The binder covers a patch of helices and loops toward the C-terminal end of its target, the bifunctional transcriptional activator/DNA repair enzyme AdaA from an unclassified Halobacillus. The sequence shown may be just one domain.

Target: MDAAVKWEAVTACNKEYDGLFFYAVKTTGIFCRPSCPSKPPKRSNVLFFTNPVDAEADGFRPCKRCRPDQQEDYQLSAGLVEETKQFLQENYHKQLSIHEIASHVSVSPFHFGRVFKAHTSETPHAFVERLRIEQAIHLIRHTDLTNTEICYEAGFQNPASFYKAFKRHTSQTPKQFRKEHADVLR

Starting design, a 67-residue minibinder: QRLNFEELRRALRERFAFYPEAIPAFERALRRRLAEAGGSLTLEEAARFFNREIRRFLRERAAREQQ

Modelled complex:
Amino acid sequence: MDAAVKWEAVTACNKEYDGLFFYAVKTTGIFCRPSCPSKPPKRSNVLFFTNPVDAEADGFRPCKRCRPDQQEDYQLSAGLVEETKQFLQENYHKQLSIHEIASHVSVSPFHFGRVFKAHTSETPHAFVERLRIEQAIHLIRHTDLTNTEICYEAGFQNPASFYKAFKRHTSQTPKQFRKEHADVLR
Amino acid sequence: QRLNFEELRRALRERFAFYPEAIPAFERALRRRLAEAGGSLTLEEAARFFNREIRRFLRERAAREQQ
């Protein structure tokens, strides 16, 4: 694997390369996995290794943040993602920033976004939007609440954003959907 | 058609699935409404009851959040 490819993976925090190589920082004496949440070092200070044993033999110690000498990387990331999904399912109706979401699981916003998308195939924002639209669909089917009331109850900040998201997810306007799908007990 | 408590409780739980914290209060209100109605409601009566209860809950929640 070319050093330029390894370096690109480090700067992108690309978890797909975890376990394939490790990088060591000459100035700190630490070696890391490619997906380490720490700020990337200068390229000129970096050496690459294929395994932790060789890095330790050269005098580098494992980073305490990314623990590159451990085999459980995927399970830790999956656990963070599942905790995040539960948090969003309980809180999607509120205004949530990426900072608040990432802080809930104690990782940087950049790393969180990549890990979340890797495990779920969607961004955190897209996941929240889908939850809000699912609630909106439910309220349209089962209540006589107005589209404006539903917009704000589901957590959208304004009707324009709601109508765009609703059409993106259902291929219909809220008015069209209500006409075709309302429950008899609505 | 008229619906009894168990039929209405099932419909209530489905309709308010996004508000699980409020379901016990909705069920208590349903019991009181059925007692007034002789043990059952028509579909139209049930729809009016559910829409009234959800709007009351949302108003009460909004009032608490303003304090």

All structures and outcomes here come from computed models of the complex, not from measurements. Edits are always in the binder, and every residue numbered above 67 is the target's. Each candidate is built on and compared with the baseline, the best design so far.

## Candidate 1

What do p.Arg15Ile, p.Tyr19Leu and p.Ala47Thr do together? Arg15 contacts His138, His142 and Leu185 and forms a salt bridge with Asp183. Tyr19 hydrogen-bonds to Gln135 and Glu153, and Ala47 rests on Leu185.

Prediction: The modelled interface deteriorates sharply, leaving no reliable pose. Losing the polar groups of Arg15 and Tyr19 may contribute.

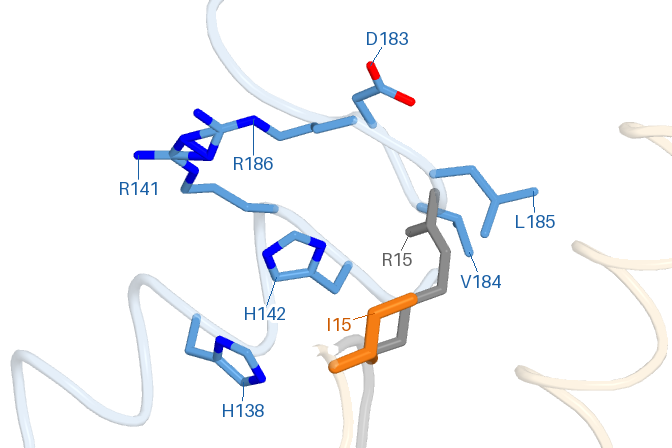
p.Arg15Ile near His138, His142 and Asp183, with the old side chain gray, the new one orange and target residues blue. Throughout, dashed lines are the polar contacts of just the one model drawn; some don't hold up in repeat predictions, and the text doesn't count them.

## Candidate 2

How does the binder take p.Ala11Trp, p.Phe18Tyr and p.Arg55Trp? Ala11 grazes Leu185, and Phe18 lies against Gln135 and His138. Arg55 forms salt bridges with Asp144 and Glu149, hydrogen-bonds to the Asp144 backbone and leans on Leu145.

Prediction: It is predicted to bind far worse and cannot be placed with confidence. Tryptophan cannot form Arg55's salt bridges, though no edit is isolated.

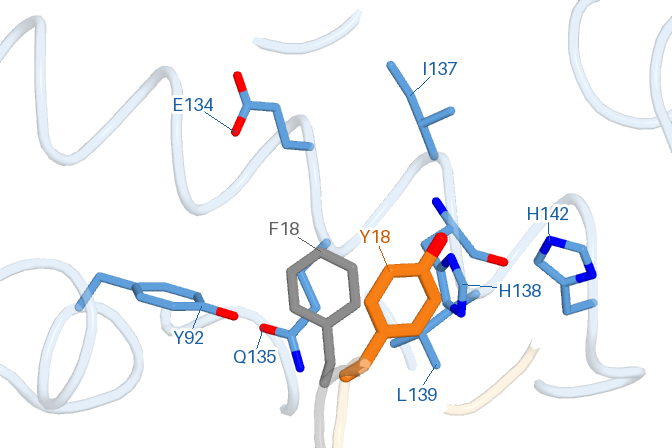
p.Phe18Tyr near Gln135 and His138, overlaid on the baseline pose.

## Candidate 3

What about p.Phe18Tyr with p.Arg55Gly and p.Leu58Tyr? Besides Phe18 and Arg55, this alters Leu58, which sits against Leu145 and Glu153 from helix 3.

Prediction: The modelled interaction gets much weaker, and the pose is uncertain. Glycine removes the charge and tends to loosen helices, so it is one suspect.

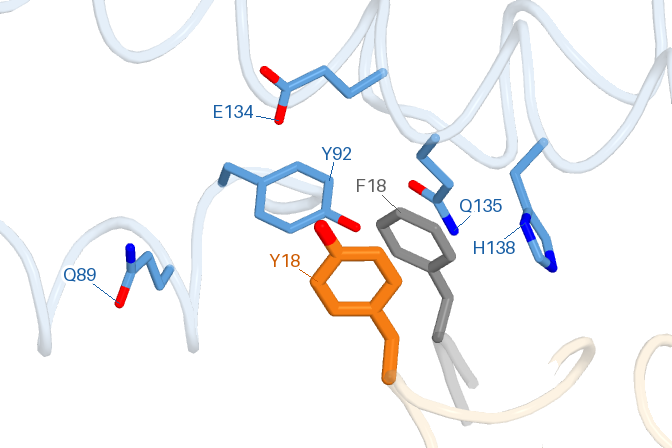
p.Phe18Tyr beside Tyr92, Gln135 and His138, overlaid on the baseline pose.

## Candidate 4

What does p.Asn51Tyr do alone? Asn51, in helix 3, touches Asp144 and hydrogen-bonds to its backbone.

Prediction: The edit is expected to reduce affinity greatly, and no dependable pose emerges. A short amide probably reaches this loop's backbone in a way a bulky ring cannot.

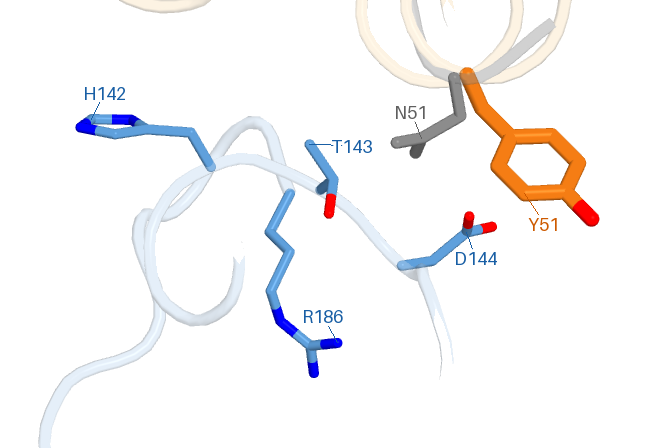
p.Asn51Tyr near Thr143 and Asp144, overlaid on the baseline pose.

## Candidate 5

And if p.Asn51Tyr comes with p.Leu58Glu and p.Arg61Leu? Asn51 meets Asp144, Leu58 meets Leu145 and Glu153, and Arg61 forms a salt bridge with Glu153.

Prediction: This candidate is predicted to bind much worse, with its placement unresolved. p.Asn51Tyr could account for that alone, though added negative charge near Glu153 may also hurt.

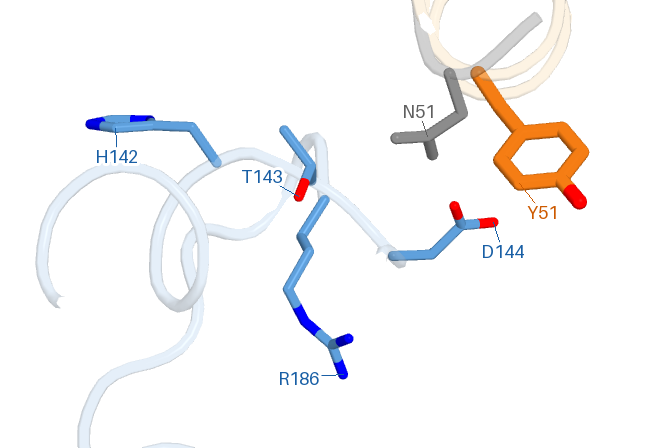
p.Asn51Tyr near His142, Thr143 and Asp144, overlaid on the baseline pose.

## Candidate 6

What follows from p.Ala11Thr, p.Arg15Lys and p.Arg61Tyr? Ala11 brushes Leu185, while the arginines pair with Asp183 and Glu153, respectively.

Prediction: The modelled interface deteriorates badly, and no convincing pose remains. Lysine keeps the charge but lacks arginine's flat head, and tyrosine forfeits a salt bridge; either might matter.

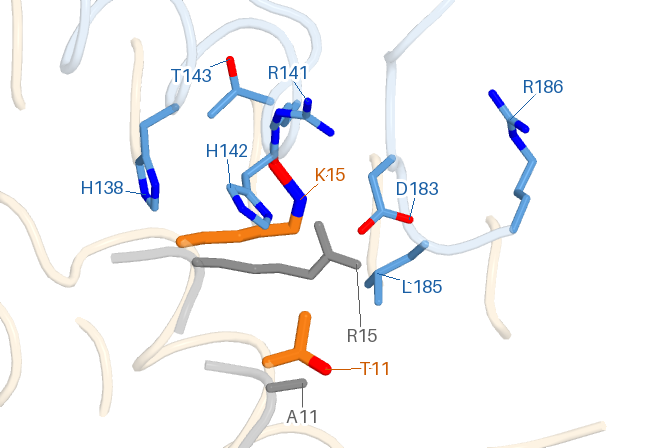
p.Arg15Lys and p.Ala11Thr near His142, Asp183 and Leu185.

## Candidate 7

How does p.Arg55Gln fare alone? Arg55 reaches from helix 3 to Asp144, Leu145 and Glu149.

Prediction: A large drop in affinity is expected, with no trustworthy pose. Glutamine is polar but shorter and neutral, suggesting that this acidic spot needs a long, positive side chain.

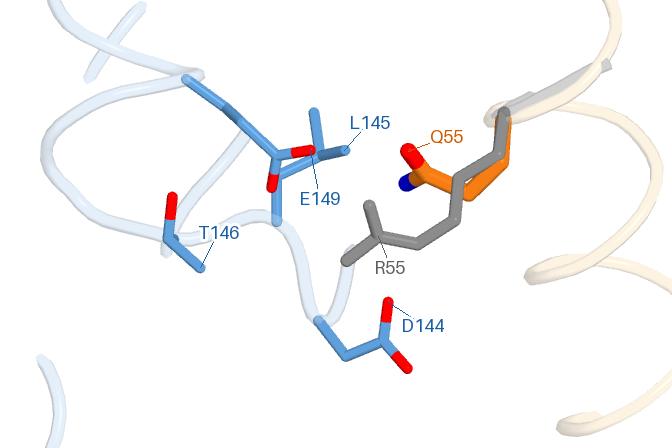
p.Arg55Gln near Asp144, Leu145 and Glu149, overlaid on the baseline pose.

## Candidate 8

What do p.Glu14Ile, p.Phe16Leu and p.Phe18Val do? Glu14 rests on His142, Phe16 skims His138, and Phe18 covers Gln135 and His138.

Prediction: The modelled interaction weakens greatly, and the binder's position is unclear. Valine may cover too little of the target helix, but the edits cannot be separated.

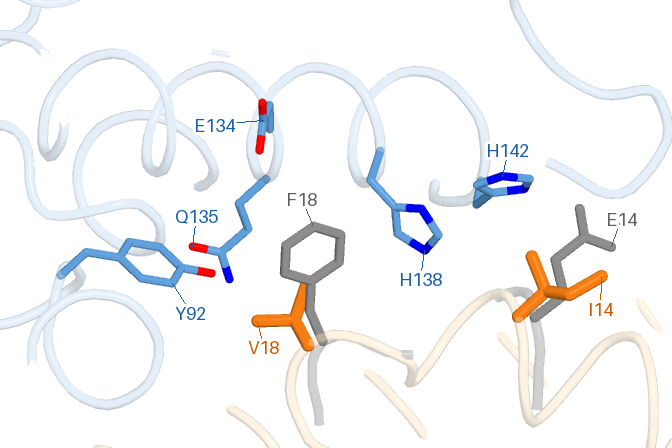
p.Phe18Val and p.Glu14Ile near Gln135, His138 and His142, overlaid on the baseline pose.

## Candidate 9

How about p.Glu14Val, p.Phe18Tyr and p.Arg61Met? The original residues meet His142, the Gln135–His138 patch and Glu153, respectively.

Prediction: Much worse binding is predicted, without a credible pose. Methionine cannot form a salt bridge, and valine suits helices poorly; both are possible causes.

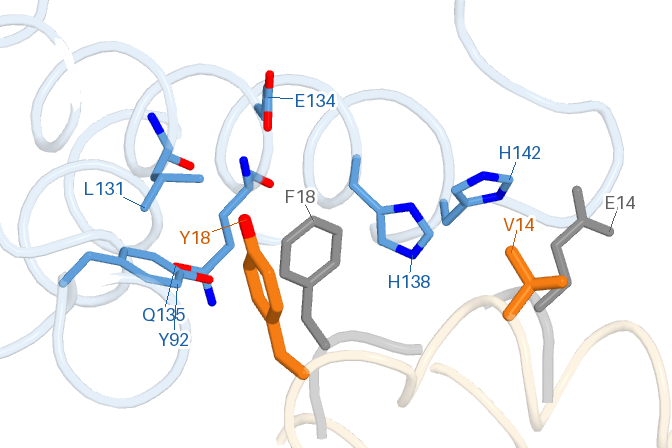
p.Phe18Tyr and p.Glu14Val near Gln135, His138 and His142, overlaid on the baseline pose.

## Candidate 10

What comes of p.Glu14Phe, p.Phe18Ile and p.Tyr19Val? Glu14 touches His142, while the two loop aromatics span Gln135, His138 and Glu153.

Prediction: The modelled interface deteriorates severely, and the pose is in doubt. Losing both rings and Tyr19's hydroxyl plausibly contributes.

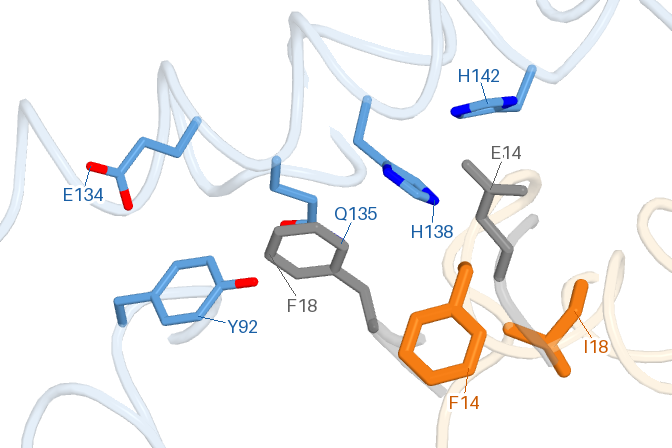
p.Glu14Phe and p.Phe18Ile near Gln135, His138 and His142, overlaid on the baseline pose.

## Candidate 11

What does p.Arg15Asn do by itself? Arg15, in helix 1, hydrogen-bonds to His138 through its backbone and contacts His142, Asp183 and Leu185.

Prediction: It is expected to reduce affinity steeply, with no reliable placement. Asparagine probably lacks the reach and charge to replace arginine.

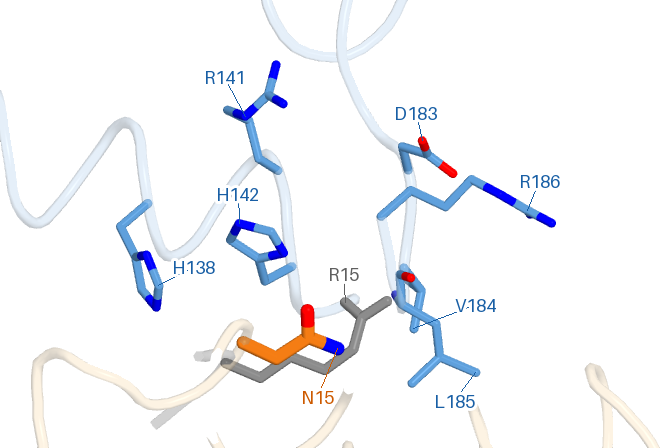
p.Arg15Asn near His138, His142 and Asp183.

## Candidate 12

What about a large ring there, p.Arg15Trp? Arg15 lies against His142 and Leu185 and pairs with Asp183.

Prediction: The binder is predicted to bind far worse, and its pose is unsettled. Bulk apparently cannot replace arginine's particular mix of shape, charge and hydrogen bonding.

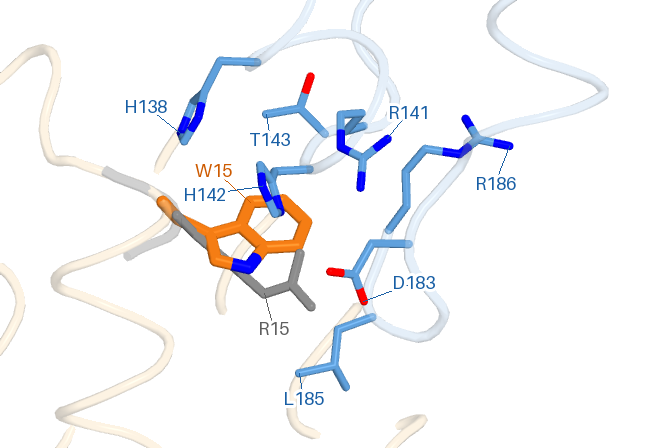
p.Arg15Trp near His142, Asp183 and Leu185, overlaid on the baseline pose.

## Candidate 13

What does p.Phe18Tyr do alone? Phe18 sits in the loop after helix 1, against Gln135 and His138.

Prediction: The modelled interaction gets stronger, and this becomes the baseline. Tyr18 keeps the same partners, so contacts do not explain the gain, though a hydroxyl may suit these polar surroundings. The earlier losses involving this edit probably arose from its companions.

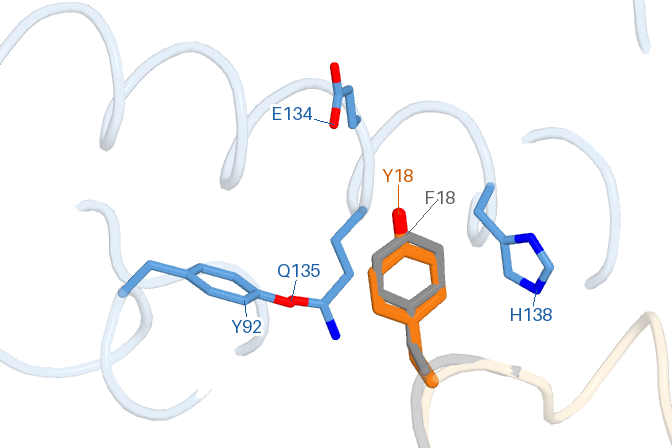
p.Phe18Tyr beside Tyr92, Glu134, Gln135 and His138.

## Candidate 14

What do p.Ala17Val, p.Ala22Phe and p.Ile54Phe do? Ala17 just brushes His138, Ala22 has no lasting target contact, and Ile54 grazes Thr143.

Prediction: The modelled interface improves, and all three edits join the baseline. Phe54 nestles against Leu139, Thr143 and Leu145, while Val17 and Phe22 gain no partners. Tyr19 picks up Leu139, although Glu14 slips from His142 and Arg15 from Leu185. Covering the hydrophobic patch is a likely reason, but no candidate isolates p.Ile54Phe.

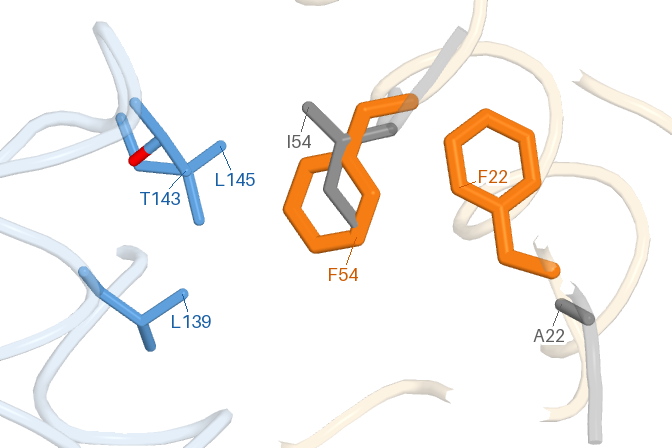
p.Ile54Phe and p.Ala22Phe, with the target's Leu139, Thr143 and Leu145.

## Candidate 15

How does p.Leu58Val fare? In the current baseline, Leu58 rests on Leu145.

Prediction: Affinity is expected to fall sharply. Val58 touches Glu153 instead, and Asn51 loses a contact with Thr143. Shorter, branched valine probably cannot maintain the hydrophobic fit with Leu145.

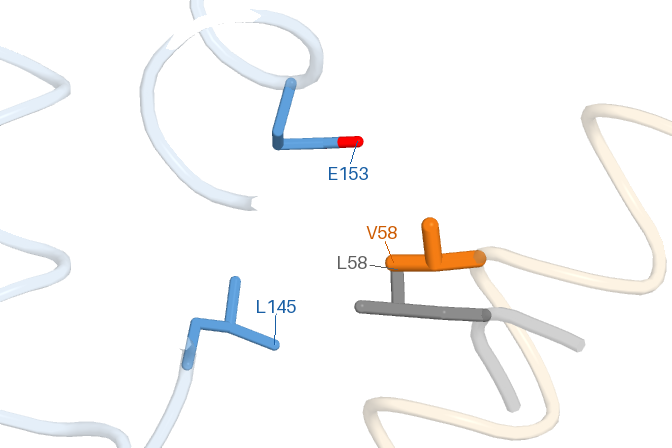
p.Leu58Val near Leu145 and Glu153.

## Candidate 16

What do p.Leu8Ile, p.Arg13Ala and p.Glu21Asp do? None of the original residues consistently touches the target.

Prediction: The modelled interaction is essentially unchanged, and the baseline stays. The replacements also make no steady contact, which likely explains the indifference.

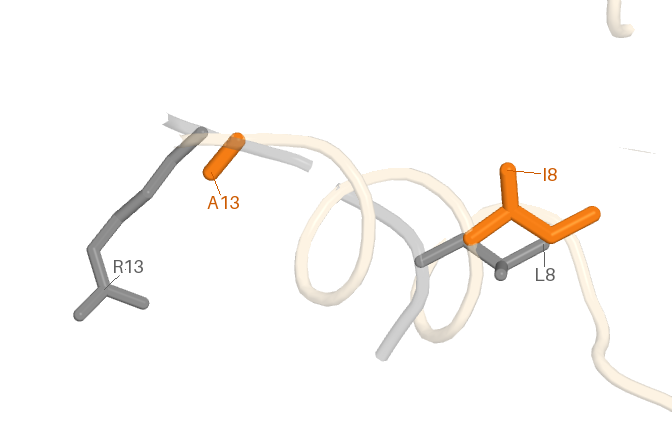
p.Leu8Ile and p.Arg13Ala, with no target residue close enough to draw.

## Candidate 17

What happens with p.Glu14Tyr? Glu14 now only skims His138 and His142.

Prediction: The candidate is predicted to bind much worse. Tyr14 does settle against His142, so the contacts leave the loss unexplained; an added contact need not help.

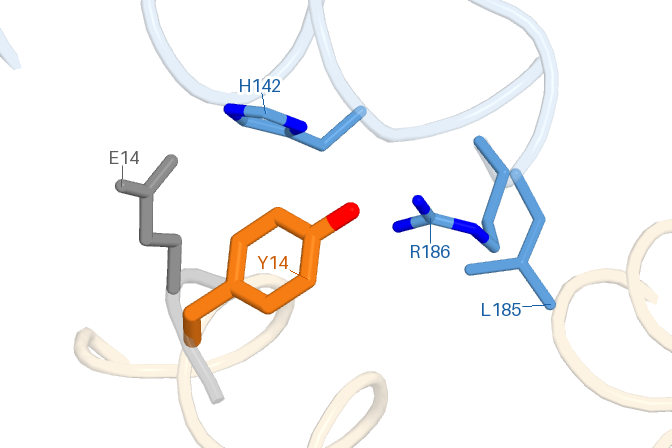
p.Glu14Tyr near His142, Leu185 and Arg186.

## Candidate 18

What about p.Glu14Leu, p.Tyr18Ser and p.Tyr19His? Glu14 brushes His138 and His142, and Tyr18 covers Gln135 and His138. Tyr19 touches Leu139 and hydrogen-bonds to Gln135 and Glu153.

Prediction: The modelled interface deteriorates greatly, with no dependable pose. Serine lacks a ring and histidine lacks tyrosine's reach, though the edit at position 14 may share the blame.

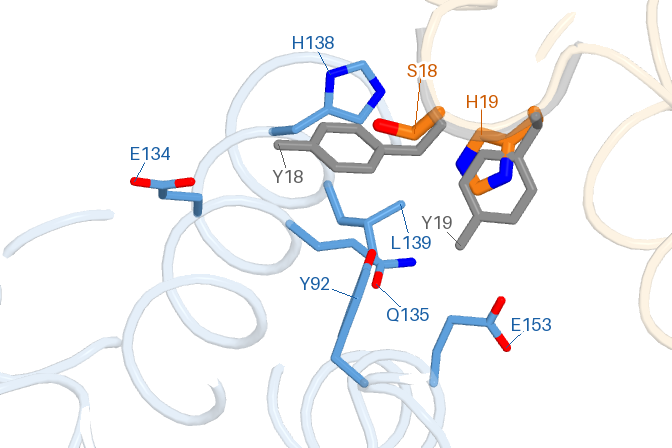
p.Tyr18Ser and p.Tyr19His near Gln135, His138 and Glu153, overlaid on the baseline pose.

## The resulting design

Candidate 14 is the best overall, carrying p.Ala17Val, p.Phe18Tyr, p.Ala22Phe and p.Ile54Phe. It is predicted to bind far better than the start, and its interface is modelled with confidence.

Final design: QRLNFEELRRALRERFVYYPEFIPAFERALRRRLAEAGGSLTLEEAARFFNREFRRFLRERAAREQQ

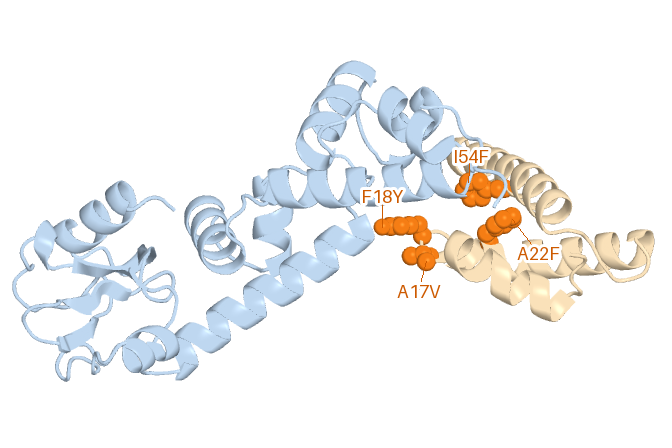
The final complex, with the target pale blue, the binder pale orange and side chains that differ from the start as orange spheres.

## What does this target want?

The predictions favor a hydrophobic center with polar and positively charged edges. Phe54 and Leu58 cover the patch formed by Leu139, Thr143 and Leu145. Around it, Arg55 pairs with Asp144 and Glu149, and compact Asn51 hydrogen-bonds to the Asp144 backbone. Arg61 pairs with Glu153 and Ala47 rests on Leu185, though neither was edited alone.

They also favor arginine at position 15, which in the final design engages His138 and His142 rather than Asp183. Tyrosine suits position 18, over Gln135 and His138, and Tyr19 links Gln135, Leu139 and Glu153, although it was only ever changed alongside other residues.

The models argue against replacing Arg15, neutralizing Arg55, shortening Leu58 or putting tyrosine at positions 14 or 51. Every set of edits that removed an aromatic ring from position 18 or 19 also fared badly.